The target is a Bet v I/Major latex protein domain-containing protein from asterids.

Target sequence: MFGRLCEEIEIKVAANEAWKIFGALELGHLAFQQLSDIIHKMEVLEGDGGAGTVIKLSLPGNTYCKEILKVVDQEKRVKIAELIEGGFLDMGFTFYQVRIEVIENAKDENSCTVKFTIEYEVKEDAAANASLVSIRPYVTMMNVGVDYLAKNKNK

Starting nanobody, numbered sequentially along the chain: EVQLVESGGGLVQAGDSLRLSCTASGRTGSIFLMAWFRQAPGKEREFVSVIQWYTRRTDYADSVRGRFSISADSAKNTVYLQMNSLKPEDTAVYYCAVSRILEKNPEYTVELFDHWGQGTQVTVSS

Predicted complex (target, then binder):
């Protein structure tokens, strides 16, 4: 069974300025405190934020997951983090990823849309576990990034 | 990998100030914390101060709070430790350290840090 969850917001910041935060490891660092009830520890095992970066997240119940940044495309302003170990993969999911996109507003160069998309596939015999997928942690990251950009506007 | 180079140590008198520097090079893009530790003769390495690289949040050991100040220069990948009102008890080798780990309520122990500099000696005479 395939599933998709999406949230987006239009912001009054040019796409290239928004991408400096939404495309960087810095976003996770800035949001860590607000997410610390569901992510107890964050560790970069490999990489510096580009494609191939591996991040380990310690989760409630003494569990963990690992994700890889399989895409960090500076021109298209797309970042994709795919789950490669633990987490939902231990719960009958065969695929789980989050895509972050910063999309130019063709009619207003001083605004853009930031979009977070979860995409997953779960085995039919575990399909009930799809209800555990939540966009809320990514909405938190989105809001942190927006608040940062509002405080640090570059005119 | 990451390389850390400390400087600024020396011999001073009680009440004096010193400023230590630590410059990181190599694979620095995943560093979340930069910290100072110190080790006096016959003692274990102890936490002095830390800065969270992106948020600029800082923390200090109680023995140095109010006297020492940590800061960073992102353009130079450098962290500084300003040490004011130095006491003979501050005599130690000072080590720069970095970590790629964030925890909610961290205890800044040696185990949290995965790369270390060679250390710089600070000696405070009475």

All structures and binding outcomes here are computer predictions, judged by how a model scores the interface, and none has been measured.

The first variant carries K104V in the binder's CDR3, where the lysine rests against the target's S36 and forms a salt bridge with D37. The mutation is predicted to impair binding, and the starting design remains the incumbent, the best so far. Valine contacts the target's F32, S36 and H40 and makes a backbone hydrogen bond with H40, but it cannot pair with D37. The added packing apparently does not repay the lost salt bridge.

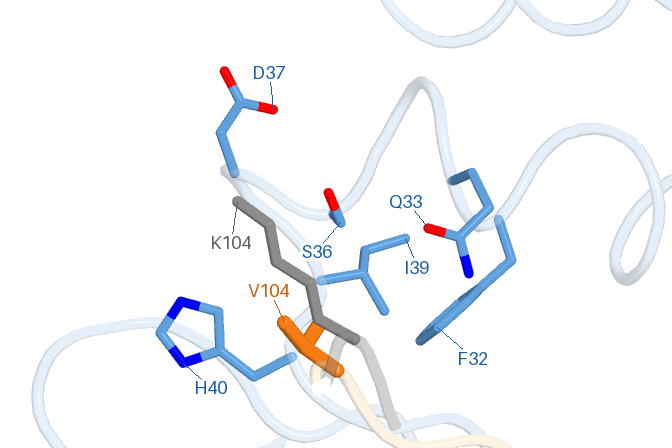
K104V beside target F32, S36, D37 and H40, with the old side chain in gray, the new one in orange and target residues in blue. Dashes in these pictures mark polar contacts in a single prediction; a bond that most other predictions lack is treated as absent in the text.

L102Y/K104I changes two CDR3 positions. L102 lies against the target's helical residues H29 and F32 while its backbone bonds to M42, and K104 supplies the salt bridge to D37. The pair is strongly disfavored by the calculation. The model cannot place this variant with confidence, so no new contacts can be described. Tyrosine may be too bulky for the leucine's site, and isoleucine has no charge to offer D37, but the effects cannot be separated.

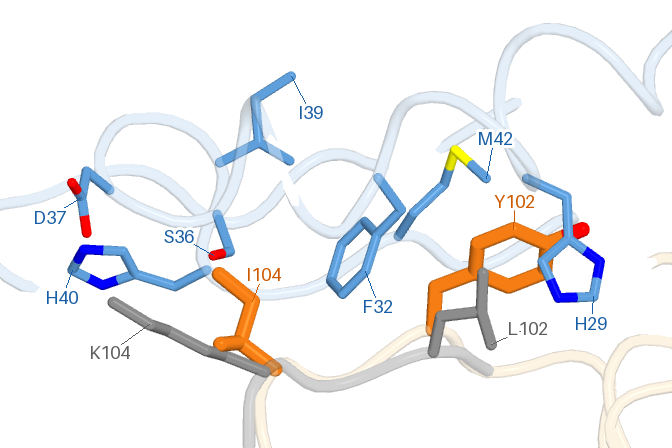
L102Y/K104I laid onto the earlier design's pose, near target H29, F32, S36, D37 and M42.

In CDR2, Q52D replaces a glutamine that only grazes the target's H29. This is predicted to be beneficial, and the variant becomes the incumbent. The aspartate forms a hydrogen bond with H29, plausibly because its short side chain holds an acceptor at a suitable distance from the imidazole. CDR1 also engages more fully: R27 bonds to the backbone of the target's G47, and the backbones of G29 and S30 bond to D48. The gain may therefore come partly from how the whole binder settles.

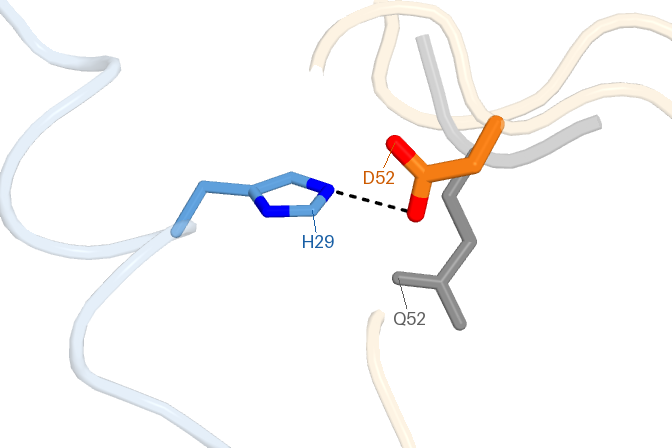
Q52D beside target H29.

T28L alters a CDR1 threonine that makes only glancing contact with the target's D48. The variant is far inferior by the score. Leucine finds no stable partner, and the hydrogen bonds that binder R27, G29 and S30 had just gained with G47 and D48 disappear. The threonine probably helps shape CDR1, which would explain how a residue with so little contact of its own can matter to its neighbors.

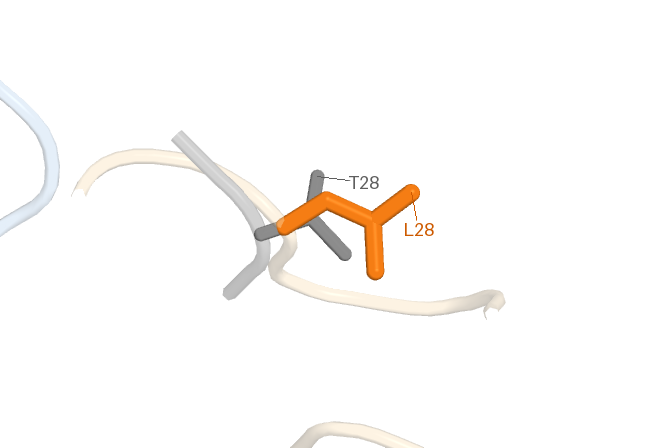
T28L, with no target residue close enough to be drawn.

I101H falls in CDR3, where the isoleucine lies across K41 and E43 on a target strand. The calculation disfavors it. Histidine touches the same residues, so the contacts alone do not explain the loss. One possibility is that a β-branched side chain better supports the extended backbone between binder R100 and L102, which bond to that strand.

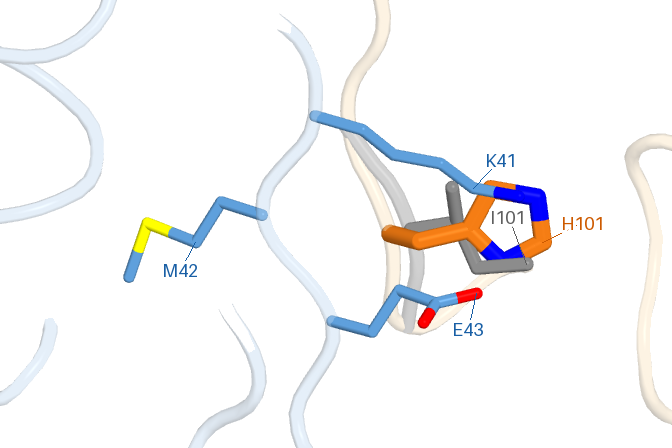
I101H beside target K41, M42 and E43.

With Y54V, CDR2 exchanges a tyrosine that leans on E26 and H29 of the target helix. The mutation is predicted to improve binding and joins Q52D in the incumbent. Valine keeps these contacts and also reaches L30. A compact hydrophobic group seems to nestle against this helix better than a large ring, with the target's leucine as a natural partner.

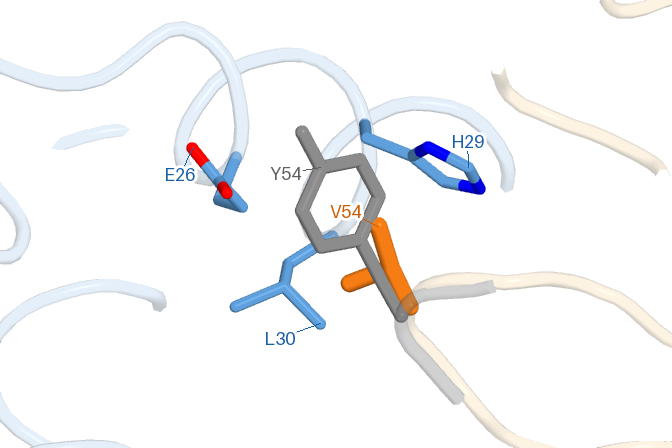
Y54V beside target E26, H29 and L30.

K104V is now tested in this new background, where the lysine touches the target's S36, pairs with D37 and also makes a backbone hydrogen bond with H40. This time it is predicted to be neutral, and the incumbent keeps its lysine. Valine again preserves contact with S36, bonds to the H40 backbone and packs against H40 and the target's F32. Here packing seems to offset the missing salt bridge, although the contacts do not show why the balance differs from before.

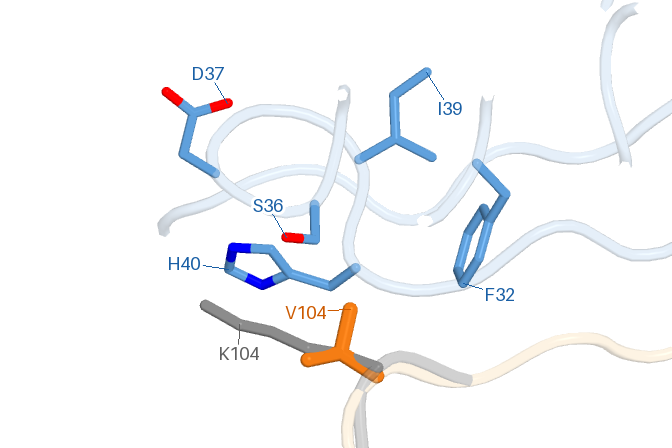
K104V beside target F32, S36, D37 and H40.

R27K/K104G combines changes in CDR1 and CDR3. R27 bonds to the backbone of the target's G47, while K104 engages S36, D37 and H40. The variant is inferior by the score. K27 has no persistent contact despite retaining the positive charge, and G104 keeps only the backbone bond to H40. Lysine may lack the reach and hydrogen-bonding geometry of arginine, and glycine offers neither a salt bridge nor valine's packing. Either loss could be responsible.

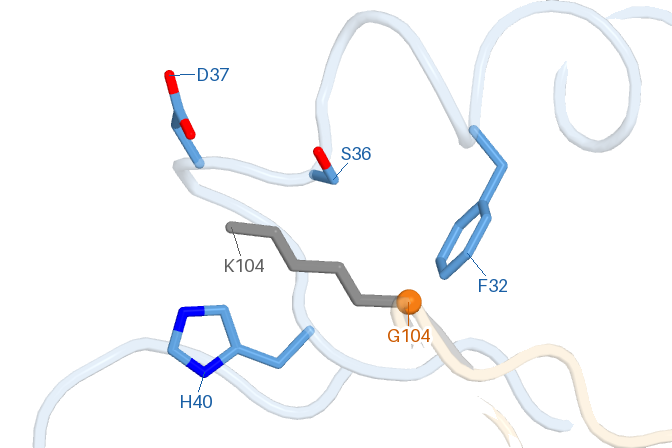
The K104G mutation of this pair, beside target F32, S36, D37 and H40.

D52E lengthens by one methylene the binder's aspartate, which both touches and hydrogen-bonds to the target's H29. It is predicted to be deleterious. Glutamate keeps the hydrogen bond but loses the packing. Elsewhere, binder E103 gains a salt bridge with K41, while S30 loses its bond to the G47 backbone. The longer, more flexible side chain may shift the binder slightly, so the same charge does not guarantee the same fit.

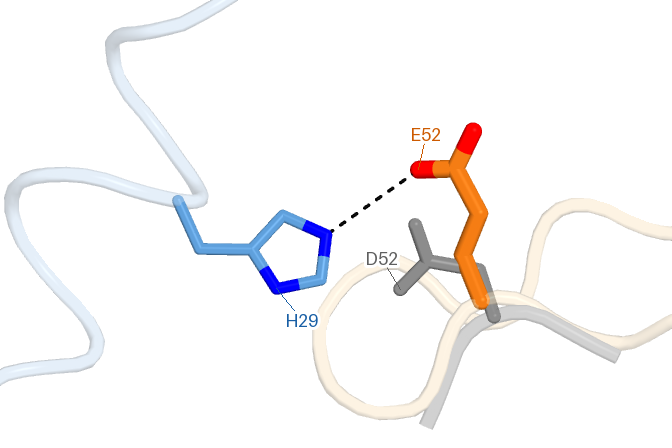
D52E beside target H29.

G29V/F32L lies wholly in CDR1. The backbone of G29 bonds to the target's D48, and the binder's F32 sits among H29, M42 and V44, spanning helix and strand. The variant is predicted to impair binding severely. No reliable arrangement of the complex emerges. Leucine may be too small to fill the aromatic site, or a branched valine may strain the loop, but neither mutation is tested alone.

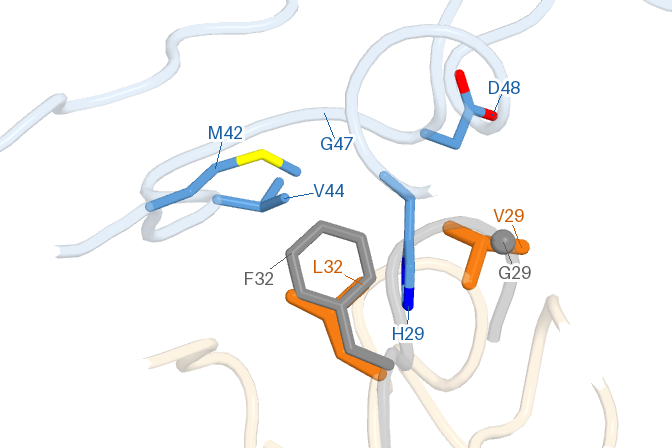
G29V/F32L near target H29, M42, V44, G47 and D48.

G29D/D52E puts an acid in place of the glycine that bonds to the target's D48, and again lengthens the aspartate facing H29. The calculation disfavors this pair heavily. D29 keeps the backbone bond and touches D48, but brings like charges together. E52 now scarcely reaches H29, and binder E103 again gains its salt bridge as S30 loses its bond to G47. Since D52E alone costs less in the same background, G29D probably adds to the penalty, plausibly through repulsion from D48.

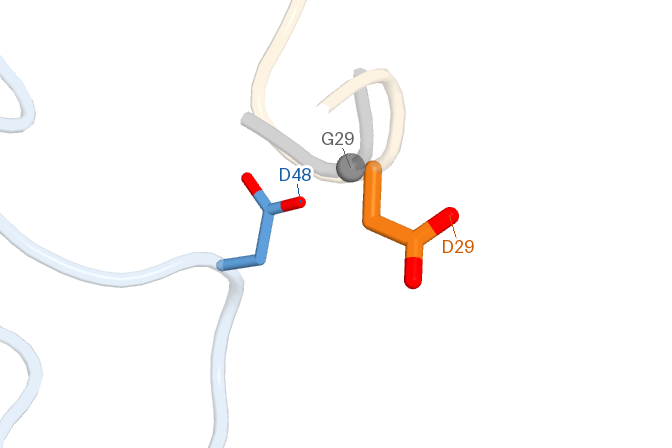
The G29D mutation of this pair, beside target D48.

F32L/D52L changes two binder residues that meet the target's H29: the phenylalanine, which also covers M42 and V44, and the hydrogen-bonding aspartate. The result is markedly inferior by the score. L32 retains only H29, and L52 has no lasting contact. Binder R27 and S30 both release G47, and new interactions from R100 to the L45 backbone and from E103 to K41 do not compensate. Both variants containing F32L fare badly, which suggests that the ring matters, though each carries a second mutation.

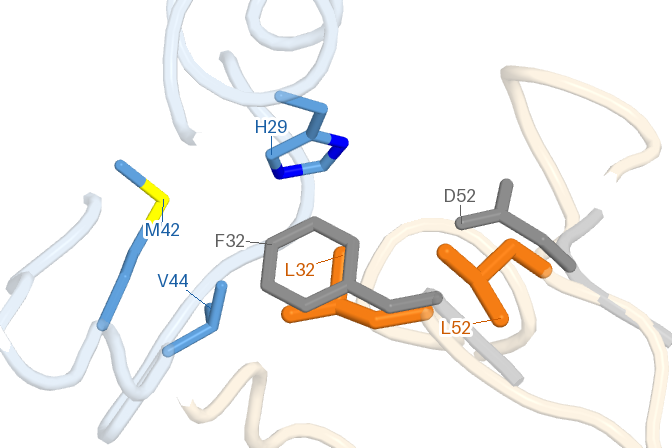
F32L/D52L near target H29, M42 and V44.

G29R/I101T revisits the CDR1 glycine, whose backbone bonds to the target's D48, and the CDR3 isoleucine lying over K41 and E43. The pair is favored by the calculation and enters the incumbent alongside Q52D/Y54V. R29 keeps the backbone bond and packs against D48, while binder T28 gains a backbone bond to that residue and S30 now presses against it. A positive side chain should suit this acidic loop, although no salt bridge is seen. T101 preserves the isoleucine's contacts and its β-branching, with a hydroxyl that may suit the charged surroundings. The credit cannot be assigned to either mutation alone.

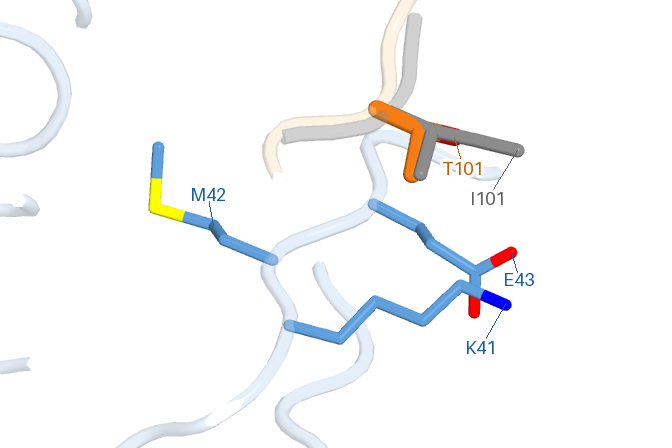
The I101T mutation of this pair, beside target K41, M42 and E43.

R100L replaces a CDR3 arginine whose contact with the target is a backbone hydrogen bond to V44. It is predicted to be highly deleterious. Leucine preserves that bond, yet in CDR1, T28 loses its backbone bond to D48 and S30 its packing there. The local contacts leave the size of the loss unexplained. The arginine may help organize the binder's loops, or its charge may complement a surface bearing E43, E46 and D48.

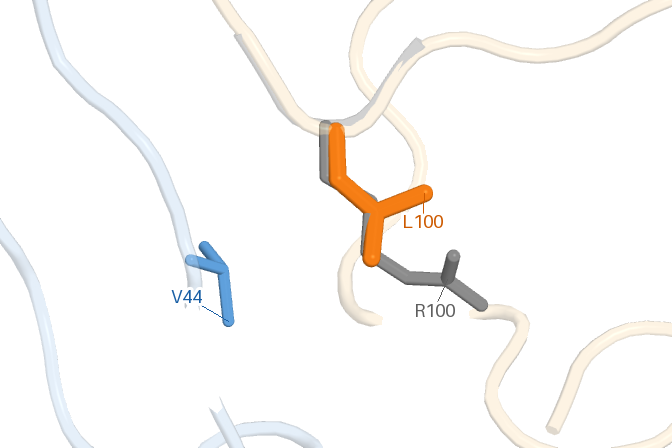
R100L beside target V44.

D52Y introduces an aromatic ring where the binder's aspartate touches and hydrogen-bonds to the target's H29. The change is predicted to be neutral, and the aspartate stays. Tyrosine packs against H29 without the hydrogen bond. Ring contact can apparently stand in for the polar interaction, so neither negative charge nor small size seems essential here.

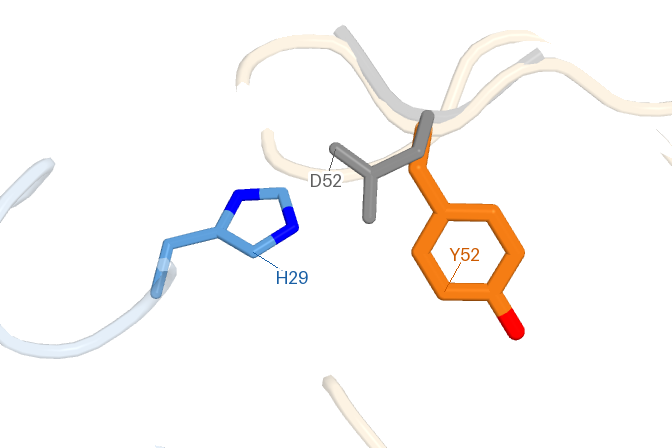
D52Y beside target H29.

The best design overall carries G29R/Q52D/Y54V/I101T. It is far superior to the starting nanobody by the score, and its interface is predicted with confidence.

Final sequence: EVQLVESGGGLVQAGDSLRLSCTASGRTRSIFLMAWFRQAPGKEREFVSVIDWVTRRTDYADSVRGRFSISADSAKNTVYLQMNSLKPEDTAVYYCAVSRTLEKNPEYTVELFDHWGQGTQVTVSS

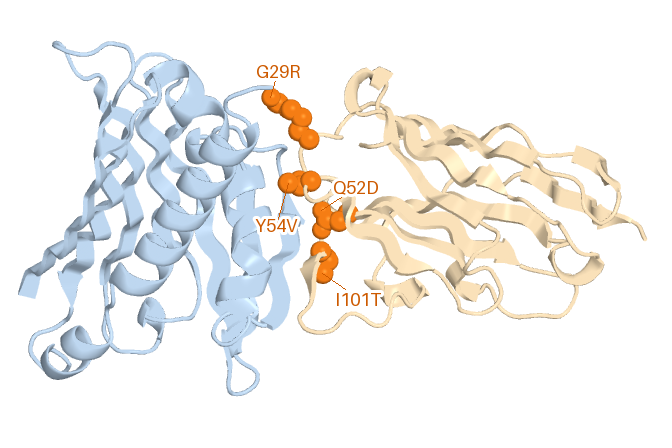
The final complex, with the target in pale blue, the binder in pale orange and the side chains that differ from the start as orange spheres.

The predictions favor a binder that holds the target's helix, strand and acidic loop together. At the helix, they favor aspartate or tyrosine at binder position 52, facing H29, and a compact valine at 54 against E26, H29 and L30. The binder's F32 and L102 link helix to strand and are best retained, although the evidence comes only from double mutants. Along the strand, backbone bonds from binder 100, 102 and 104 to V44, M42 and H40 carry the interface. The favored side chains are arginine at 100, a β-branched residue at 101 and lysine at 104 for D37, with valine at 104 neutral at best. At the G47–D48 loop, the preferred CDR1 keeps R27, T28 and S30, with arginine at 29 favored in combination with T101.

The calculations argue against an acid next to the target's D48, glutamate at binder position 52, histidine at 101, and leucine at 28 or 100. Those last two positions make little side-chain contact with the target, yet changing them loosens CDR1's hold on the acidic loop and brings a large predicted loss of binding.